User: The target is a ferrous iron transporter FeoA-like domain-containing protein from Vulcanisaeta.

Target sequence: MSVNNEYISINRVPNNSLVKIVKLGSDRLIDLGLMTGSVIRVLISTPCGPVLVQREDGSVIVLDADIASSTLVSIISRPEPARHRHRRRWGWSH

Starting minibinder, 84 residues: DKELFRLFLRILREIVLQLFKEAKSSEEFKERLKRHAKLLLEQLKDDNHKKIIKFVVYMAISAYSNGMSPEMIEKFLDEIEKIV

Modelled complex:
């Protein structure tokens, strides 16, 4: 997958992707511990629906549809198929 | 704890699927689902577990309102169960 210089809405991100927040969809996210530059994992994204994310400390946050559609991210990494037996490298899975 | 949470996810899954069949309006679906979810949420202690239950509720309401097929909602419910 090639990542161009454009950012995408967090609700378009593949499940289990690691992303960096580029633009908050609402200032309320700051109260939840999310800000521009935050690195989070998108556990489940639903088109036109809420998005479930996980912070590095393991806490889970629900972004409602409005906030998710207006929150822009850049993808740091996408999930790979779970074939741990083929490659033994640190950081292959969580 | 974790075993209780897994049981509650399975219960909630069945409630969502049954309401997809039974409900005659989005308002009925939403009201009945939130009522069941409230009972489950009152029994959970872990904040992450509560957030995941709430996510399922909001996702299911959106899915029903947008006319998602039963097969599609079942796939999303399967993905959610993999998280735990």
């Amino acid at each position: 997958m090639s990542v161009n210089n454009e950012y995408i809405s967090i609700n378009r991100v593949p499940n289990n992707s690691l992303v960096k927040i580029v633009k908050l969809g609402s200032d309320r996210l700051i109260d939840l511990g999310l800000m521009t530059g935050s690195v989070i994992r998108v556990l489940i994204s639903t088109p036109c629906g809420p998005v479930l994310v996980q912070r590095e400390d393991g806490s889970v946050i629900v972004l409602d549809a409005d906030i998710a559609s207006s929150t822009l991210v850049s993808i740091i990494s996408r999930p790979e198929p779970a074939r741990h037996r083929h490659r033994r490298r640190w950081g292959w899975s969580h | 704890d974790k075993e209780l949470f897994r049981l509650f996810l399975r219960i909630l899954r069945e409630i969502v699927l049954q309401l997809f069949k039974e409900a005659k309006s989005s308002e009925e679906f939403k009201e009945r689902l939130k009522r069941h979810a409230k009972l489950l949420l009152e029994q959970l202690k872990d904040d992450n577990h509560k957030k995941i239950i709430k996510f399922v509720v909001y996702m299911a309401i959106s899915a029903y309102s947008n006319g998602m097929s039963p097969e599609m909602i079942e796939k999303f419910l399967d993905e959610i169960e993999k998280i735990v």

What is the site like?

Expert: It centers on the target's strands, with nonpolar side chains such as Leu43, Ile44, Pro50, Leu52, Val60 and Val62, accessible backbone groups, and a loop carrying Cys48. The binder meets it with its third and fourth helices. Every structure and outcome here comes from computation, and nothing is measured.

User: What does the binder mutant K51H/I52V/F55M/Y58I do?

Expert: These swaps lie in helix 3. Lys51 rests on target Val60, Ile52 grazes Leu52, Tyr58 covers Pro50, and Phe55 spans Ile44, Pro50, Val51, Leu52 and Val62. The mutant is computed to be strongly unfavorable, so the starting design stays. It has no reliable placement on the target. Losing the aromatic rings may remove important packing, though no single swap can be blamed.

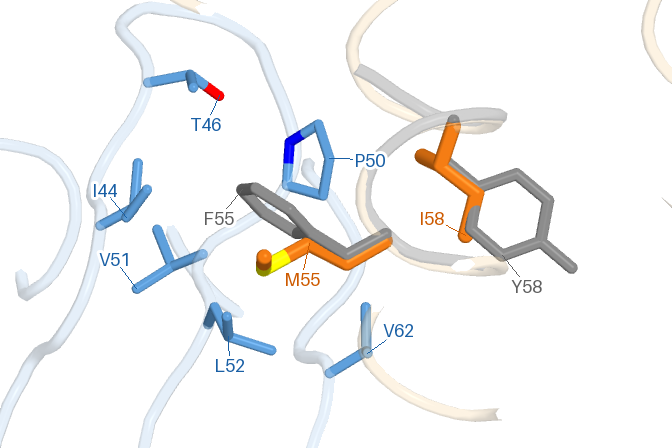
F55M and Y58I are overlaid on the earlier pose, with old side chains gray, new ones orange, and target residues including Ile44, Pro50 and Val62 blue. Only one of the repeated predictions is pictured each time, with dashes for its possible hydrogen bonds; the text goes by what most predictions agree on, which may be fewer bonds.

User: And F55L/E79V/I80L?

Expert: Besides the central Phe55, this changes helix 4, where Glu79 brushes target Asn15 and Ile44, and Ile80 leans on Ile44. The modelled interaction gets much weaker, and the swaps are dropped. The binder's position becomes uncertain, perhaps because leucine cannot replace the ring's broad face.

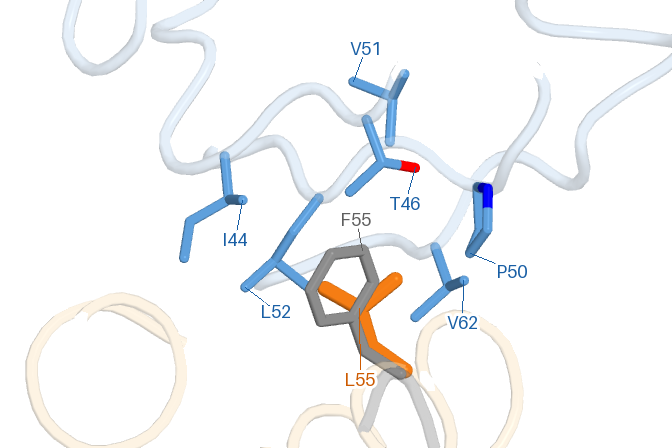
F55L is overlaid on the earlier pose beside target Ile44, Pro50, Leu52 and Val62.

User: What about I83N alone?

Expert: Ile83, near the end of helix 4, sits against target Leu43 and Ile44. This swap is expected to hurt and is not kept. The binder shifts, and Asn83 only skims those residues, Asn15 and Asn16. A polar amide probably suits this greasy patch poorly.

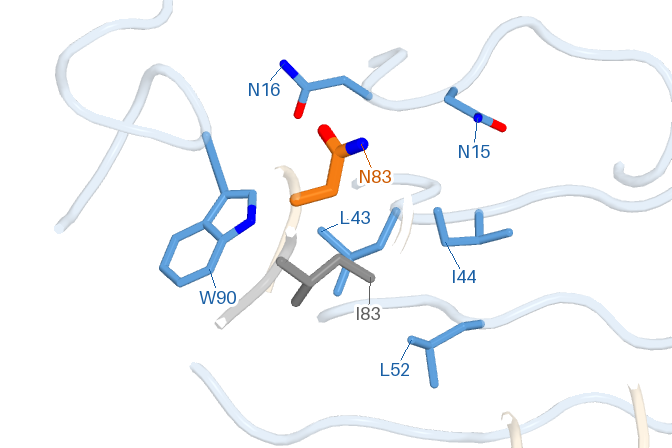
I83N is shown with target Asn15, Asn16, Leu43 and Ile44.

User: How does K51R/F55Y/I80L fare?

Expert: Lys51 touches target Val60, Phe55 the central patch around Pro50, and Ile80 touches Ile44. The combination is computed to be very unfavorable and is set aside. Arg51 and Tyr55 add hydrogen bonds to the backbone of target Val60 and Pro50, respectively, while Leu80 still meets Ile44. However, the binder moves, and its Ser62 loses a bond to Cys48. Accommodating the new bonds may compromise the overall fit.

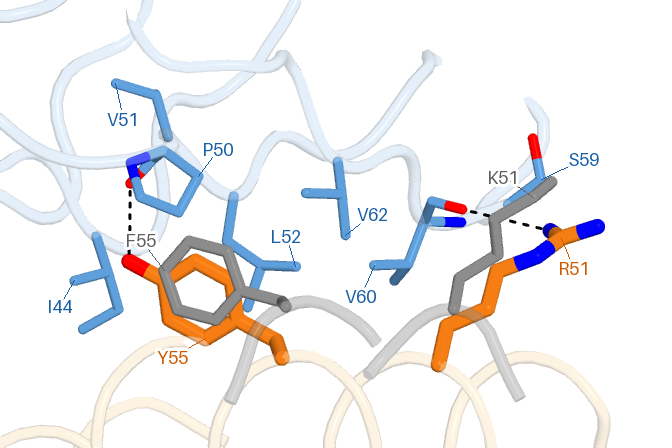
F55Y and K51R appear with target Pro50, Leu52, Val60 and Val62.

User: What happens with L9I/I11Y/D46S/S62R?

Expert: Leu9 and Ile11 in helix 1 and Asp46 in a loop make no lasting target contact. Ser62, in helix 3, hydrogen-bonds to the backbone of target Cys48. The modelled interaction gets weaker, leaving the start as the best design so far. Arg62 finds no steady partner here, and binder Phe55 and Phe76 lose Val51 and Thr46, respectively. New hydrogen bonds from Lys51 to target Val60 and Glu79 to target Asn15 apparently do not compensate.

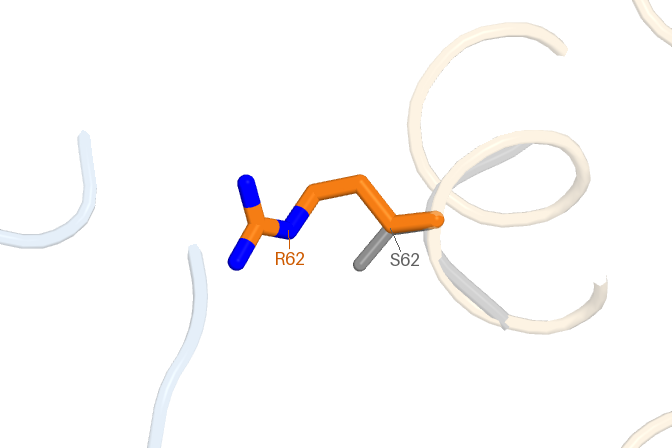
S62R is shown with the old binder overlaid on the new pose and no target residue near enough to draw.

User: And F76L?

Expert: Phe76 in helix 4 lies against target Thr46. The swap is expected to help, and this becomes the best design so far. Leu76 has no steady target contact, while binder Ile83 now reaches Asn15. These contacts do not readily explain the gain.

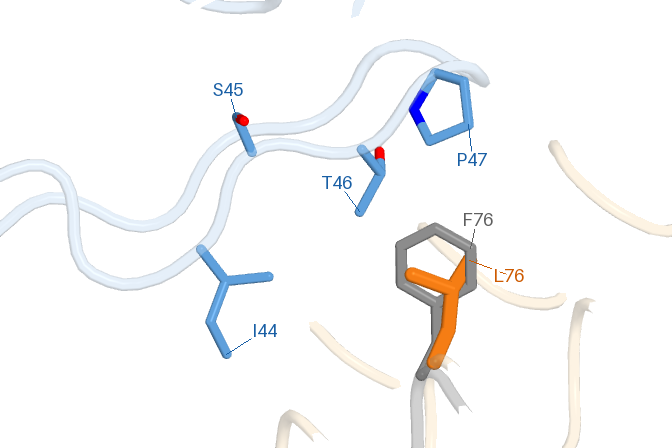
F76L is shown near target Ile44, Ser45, Thr46 and Pro47.

User: What does adding I83D do?

Expert: Ile83 now touches target Asn15, Leu43 and Ile44. With aspartate, the modelled interaction gets far weaker, so isoleucine stays. Asp83 retains only Ile44. As with asparagine, polarity seems poorly tolerated, and drawing a charge out of water against nonpolar groups is generally costly.

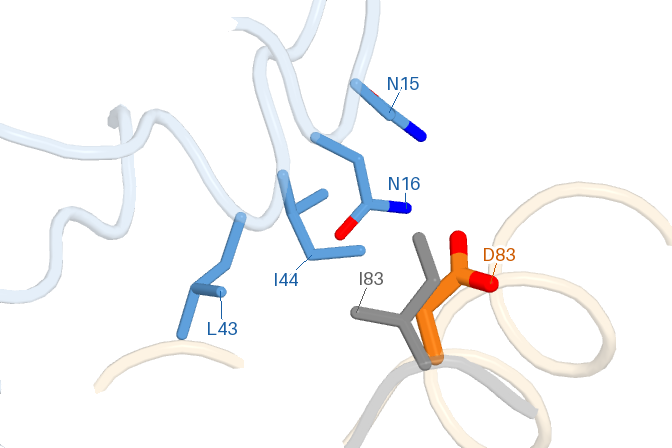
I83D appears beside target Asn15, Asn16, Leu43 and Ile44.

User: How about I15A/L40I/S62R?

Expert: Ile15 in helix 1 and Leu40 in helix 2 have no regular target partners, while Ser62 bonds to the backbone of target Cys48. This mutant is computed to be favorable, and all its swaps join F76L. Arg62 keeps that bond and lies along Cys48, Pro50 and Ala65. Binder Met68 gains Pro47 and Cys48, and Phe55 gains Thr46, though Met59 loses Pro50 and Ile83 loses Asn15. Arginine's reach may contribute, but the earlier S62R mutant suggests that it depends on the accompanying swaps.

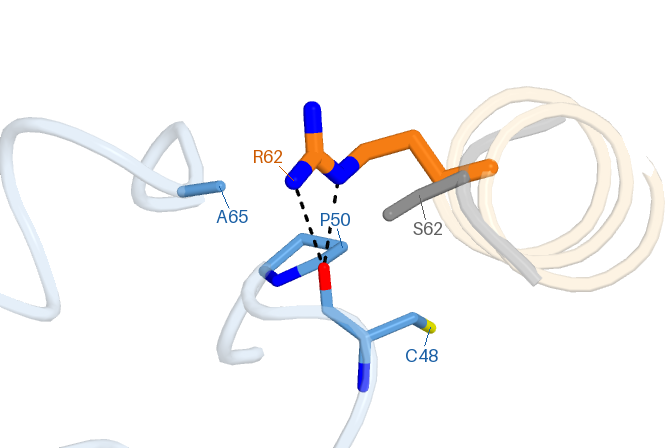
S62R is shown with target Cys48, Pro50 and Ala65.

User: What comes of N48K/K51I/F55M/E79Q?

Expert: Asn48 in helix 3 hydrogen-bonds to the target backbone at Gly58 and Val60, and Lys51 also bonds to Val60. Phe55 covers the central patch, and Glu79 grazes Asn15 and Ile44. These swaps are expected to hurt badly and are discarded. No dependable arrangement emerges, plausibly because backbone bonding and aromatic packing are disturbed together.

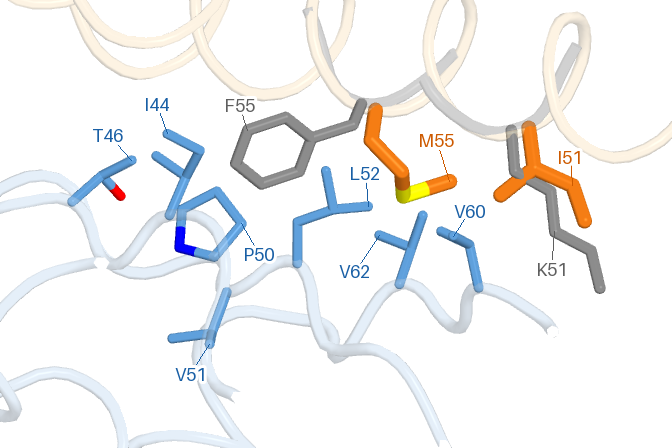
F55M and K51I are overlaid on the earlier pose near target Pro50, Leu52, Val60 and Val62.

User: And R62M/E79L/I83F?

Expert: Arg62 engages target Cys48, Pro50 and Ala65, Glu79 lightly touches Asn15 and Ile44, and Ile83 meets Leu43 and Ile44. The result is computed to be highly unfavorable, so nothing carries forward. Without a trustworthy pose the cause is unclear, though losing arginine's polar tip or crowding position 83 could matter.

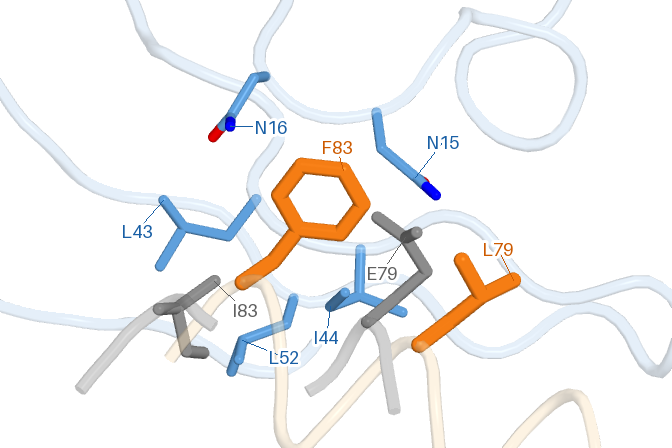
I83F and E79L appear with target Asn15, Leu43, Ile44 and Leu52.

User: What about F55L/Y58N/A63P?

Expert: Along helix 3, Phe55 covers the central patch, Tyr58 contacts target Pro50 and Asp64, and Ala63 just reaches Cys48. The modelled interaction gets much weaker, and the mutant is dropped. The binder cannot be placed with confidence. Ring packing is presumably lost, and proline may distort the helix.

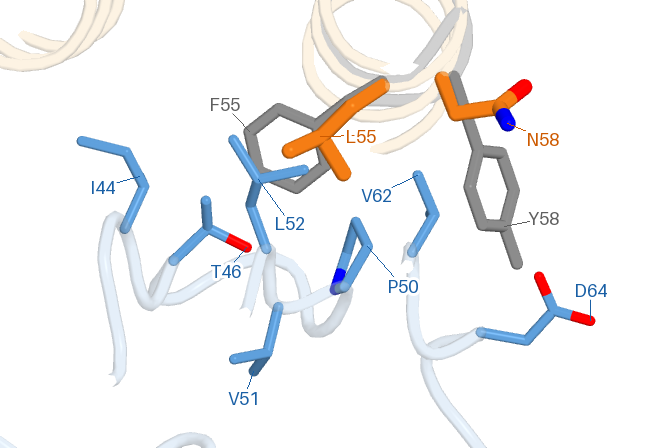
F55L and Y58N are overlaid on the earlier pose by target Ile44, Pro50, Val62 and Asp64.

User: How does K51Q/M59V/K75D/I83V do?

Expert: Lys51 touches target Val60 and bonds to its backbone, Met59 in helix 3 rests on Thr46, and Ile83 meets Leu43 and Ile44. Lys75 in helix 4 has no steady target partner. Together the swaps are expected to help, giving a new best design so far. Gln51 stays against Val60 but bonds to the backbone of Val62, Val59 contacts Cys48 and Pro50, and Val83 keeps Ile44. Binder Arg62 trades its Cys48 hydrogen bond for a salt bridge with Asp64, and Met68 loses Pro47. Helix 3 may sit better, though the credit cannot be divided.

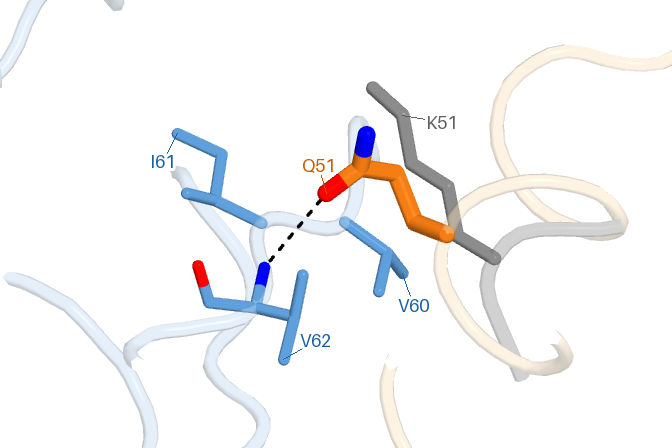
K51Q is shown beside target Val60, Ile61 and Val62.

User: What does M68K do to that design?

Expert: Met68, in a binder loop, touches target Cys48. The swap is computed to be unfavorable, so methionine remains. Lys68 makes no lasting contact, and binder Phe55, Tyr58 and Val59 each lose some packing, although Arg62 regains its Cys48 bond and Leu76 reaches Ile44. Lysine probably prefers water to the cysteine's surface.

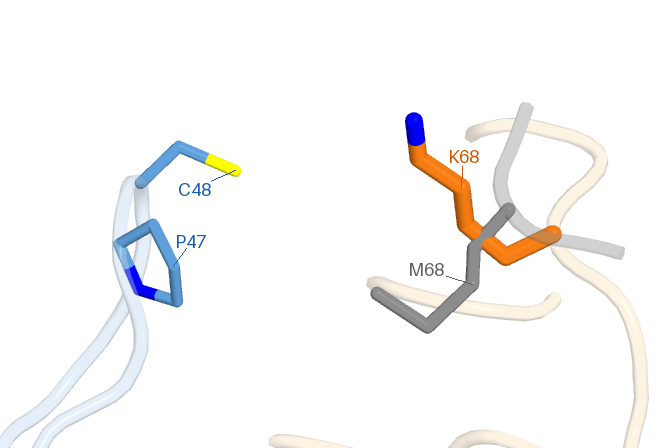
M68K appears with target Pro47 and Cys48.

User: And Q51M?

Expert: Gln51 lies on target Val60 and bonds to the backbone of Val62. Methionine is expected to hurt greatly and is not adopted. It touches Val60, Ile61 and Val62 without that bond. Binder Arg62 exchanges its salt bridge for the Cys48 bond, and Met68 leaves Cys48. Extra nonpolar contact seems a poor substitute for a well-placed amide.

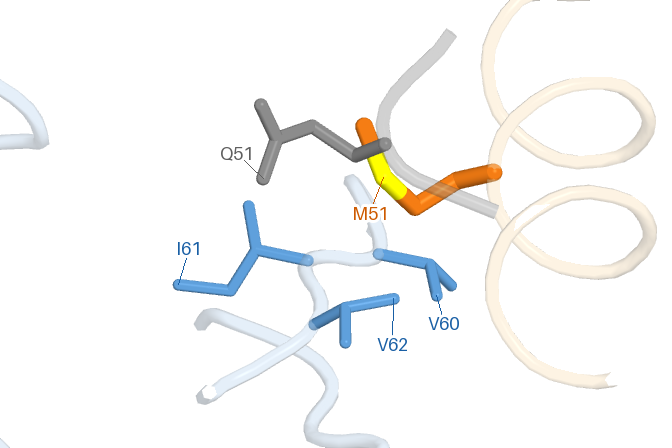
Q51M is shown against target Val60, Ile61 and Val62.

User: What about Q51N?

Expert: This again replaces the glutamine touching target Val60 and Val62. The modelled interaction gets weaker, though less severely than with methionine, and Gln51 stays. Asn51 bonds to the backbone of Val60 instead, and binder Met68 loses Cys48. The shorter amide probably cannot reach Val62.

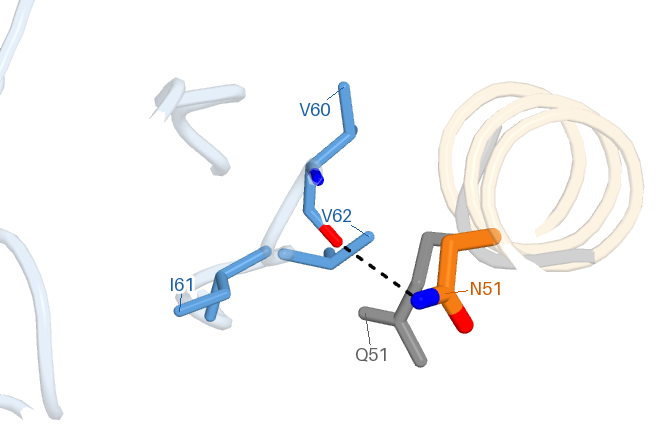
Q51N appears alongside target Val60, Ile61 and Val62.

User: How does E79I fare?

Expert: Glu79 now hydrogen-bonds to target Asn15. The modelled interaction is essentially unchanged, and glutamate is retained. Ile79 only brushes Asn15, suggesting that the bond adds little, perhaps because water competes for it.

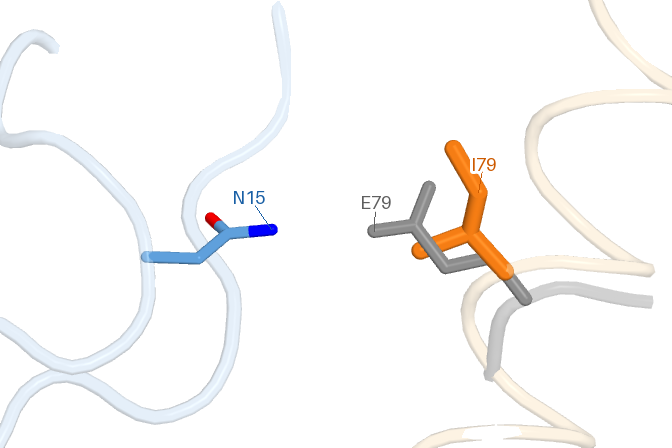
E79I is shown with target Asn15.

User: And V59L?

Expert: Val59 nestles against target Cys48 and Pro50. This swap is computed to be strongly unfavorable, so valine stays. Leu59 keeps those contacts and adds Thr46, but binder Gln51 loses its Val62 bond. Arg62 stops packing against Cys48 and Pro50, despite bonding to the Cys48 backbone again. The branched, longer side chain may nudge helix 3 out of position.

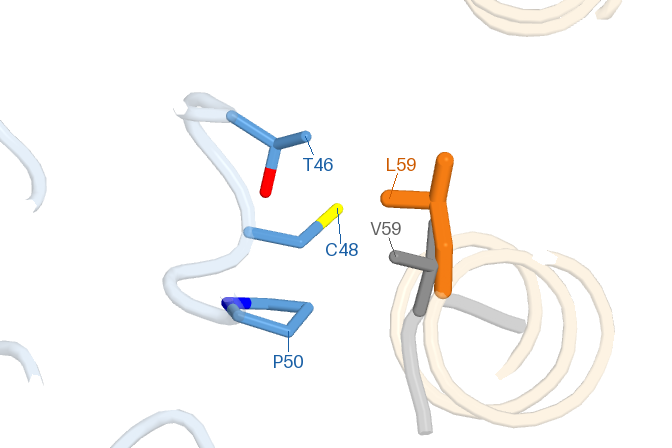
V59L appears with target Thr46, Cys48 and Pro50.

User: Which design is best overall?

Expert: It carries I15A/L40I/K51Q/M59V/S62R/K75D/F76L/I83V. Its modelled interaction is much stronger than the starting design's, and its interface is predicted with confidence.

Final sequence: DKELFRLFLRILREAVLQLFKEAKSSEEFKERLKRHAKLILEQLKDDNHKQIIKFVVYVAIRAYSNGMSPEMIEDLLDEIEKVV

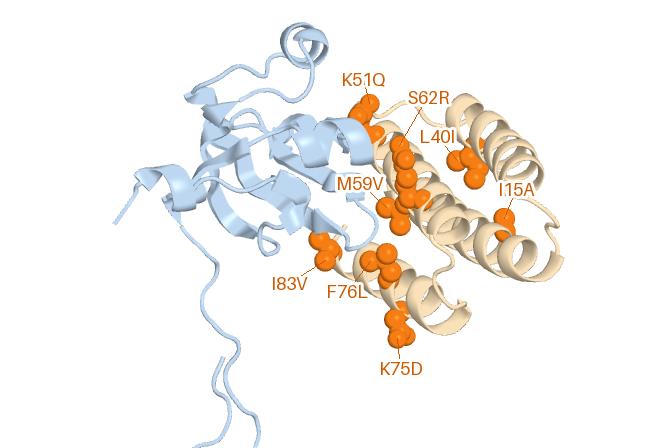
The whole final complex shows the target in pale blue, the binder in pale orange, and side chains that differ from the start as orange spheres.

User: What does this target want from a binder?

Expert: The predictions favor a nonpolar center flanked by well-placed polar groups. Binder Phe55 covers the patch formed by target Ile44, Thr46, Pro50, Val51, Leu52 and Val62, with Tyr58 alongside. Every mutant replacing Phe55 is expected to hurt greatly, although none changes it alone.

On one flank, the favored design uses amides to reach the target backbone: Asn48 for Gly58 and Val60, and Gln51 for Val62. On the other, it sets compact Val59 and nonpolar Met68 against target Cys48, while Arg62, in a suitable background, pairs with Asp64. In helix 4, aliphatic Ile80 and Val83 cover target Ile44, and leucine is preferred to phenylalanine at 76, where it ends up against Thr46 and Pro47. Position 79 accepts glutamate or isoleucine.

The predictions argue against asparagine or aspartate at 83, lysine at 68, leucine at 59, and shortening or removing the amide side chain at 51. Added contacts are not expected to help when they cost the fit of neighboring residues.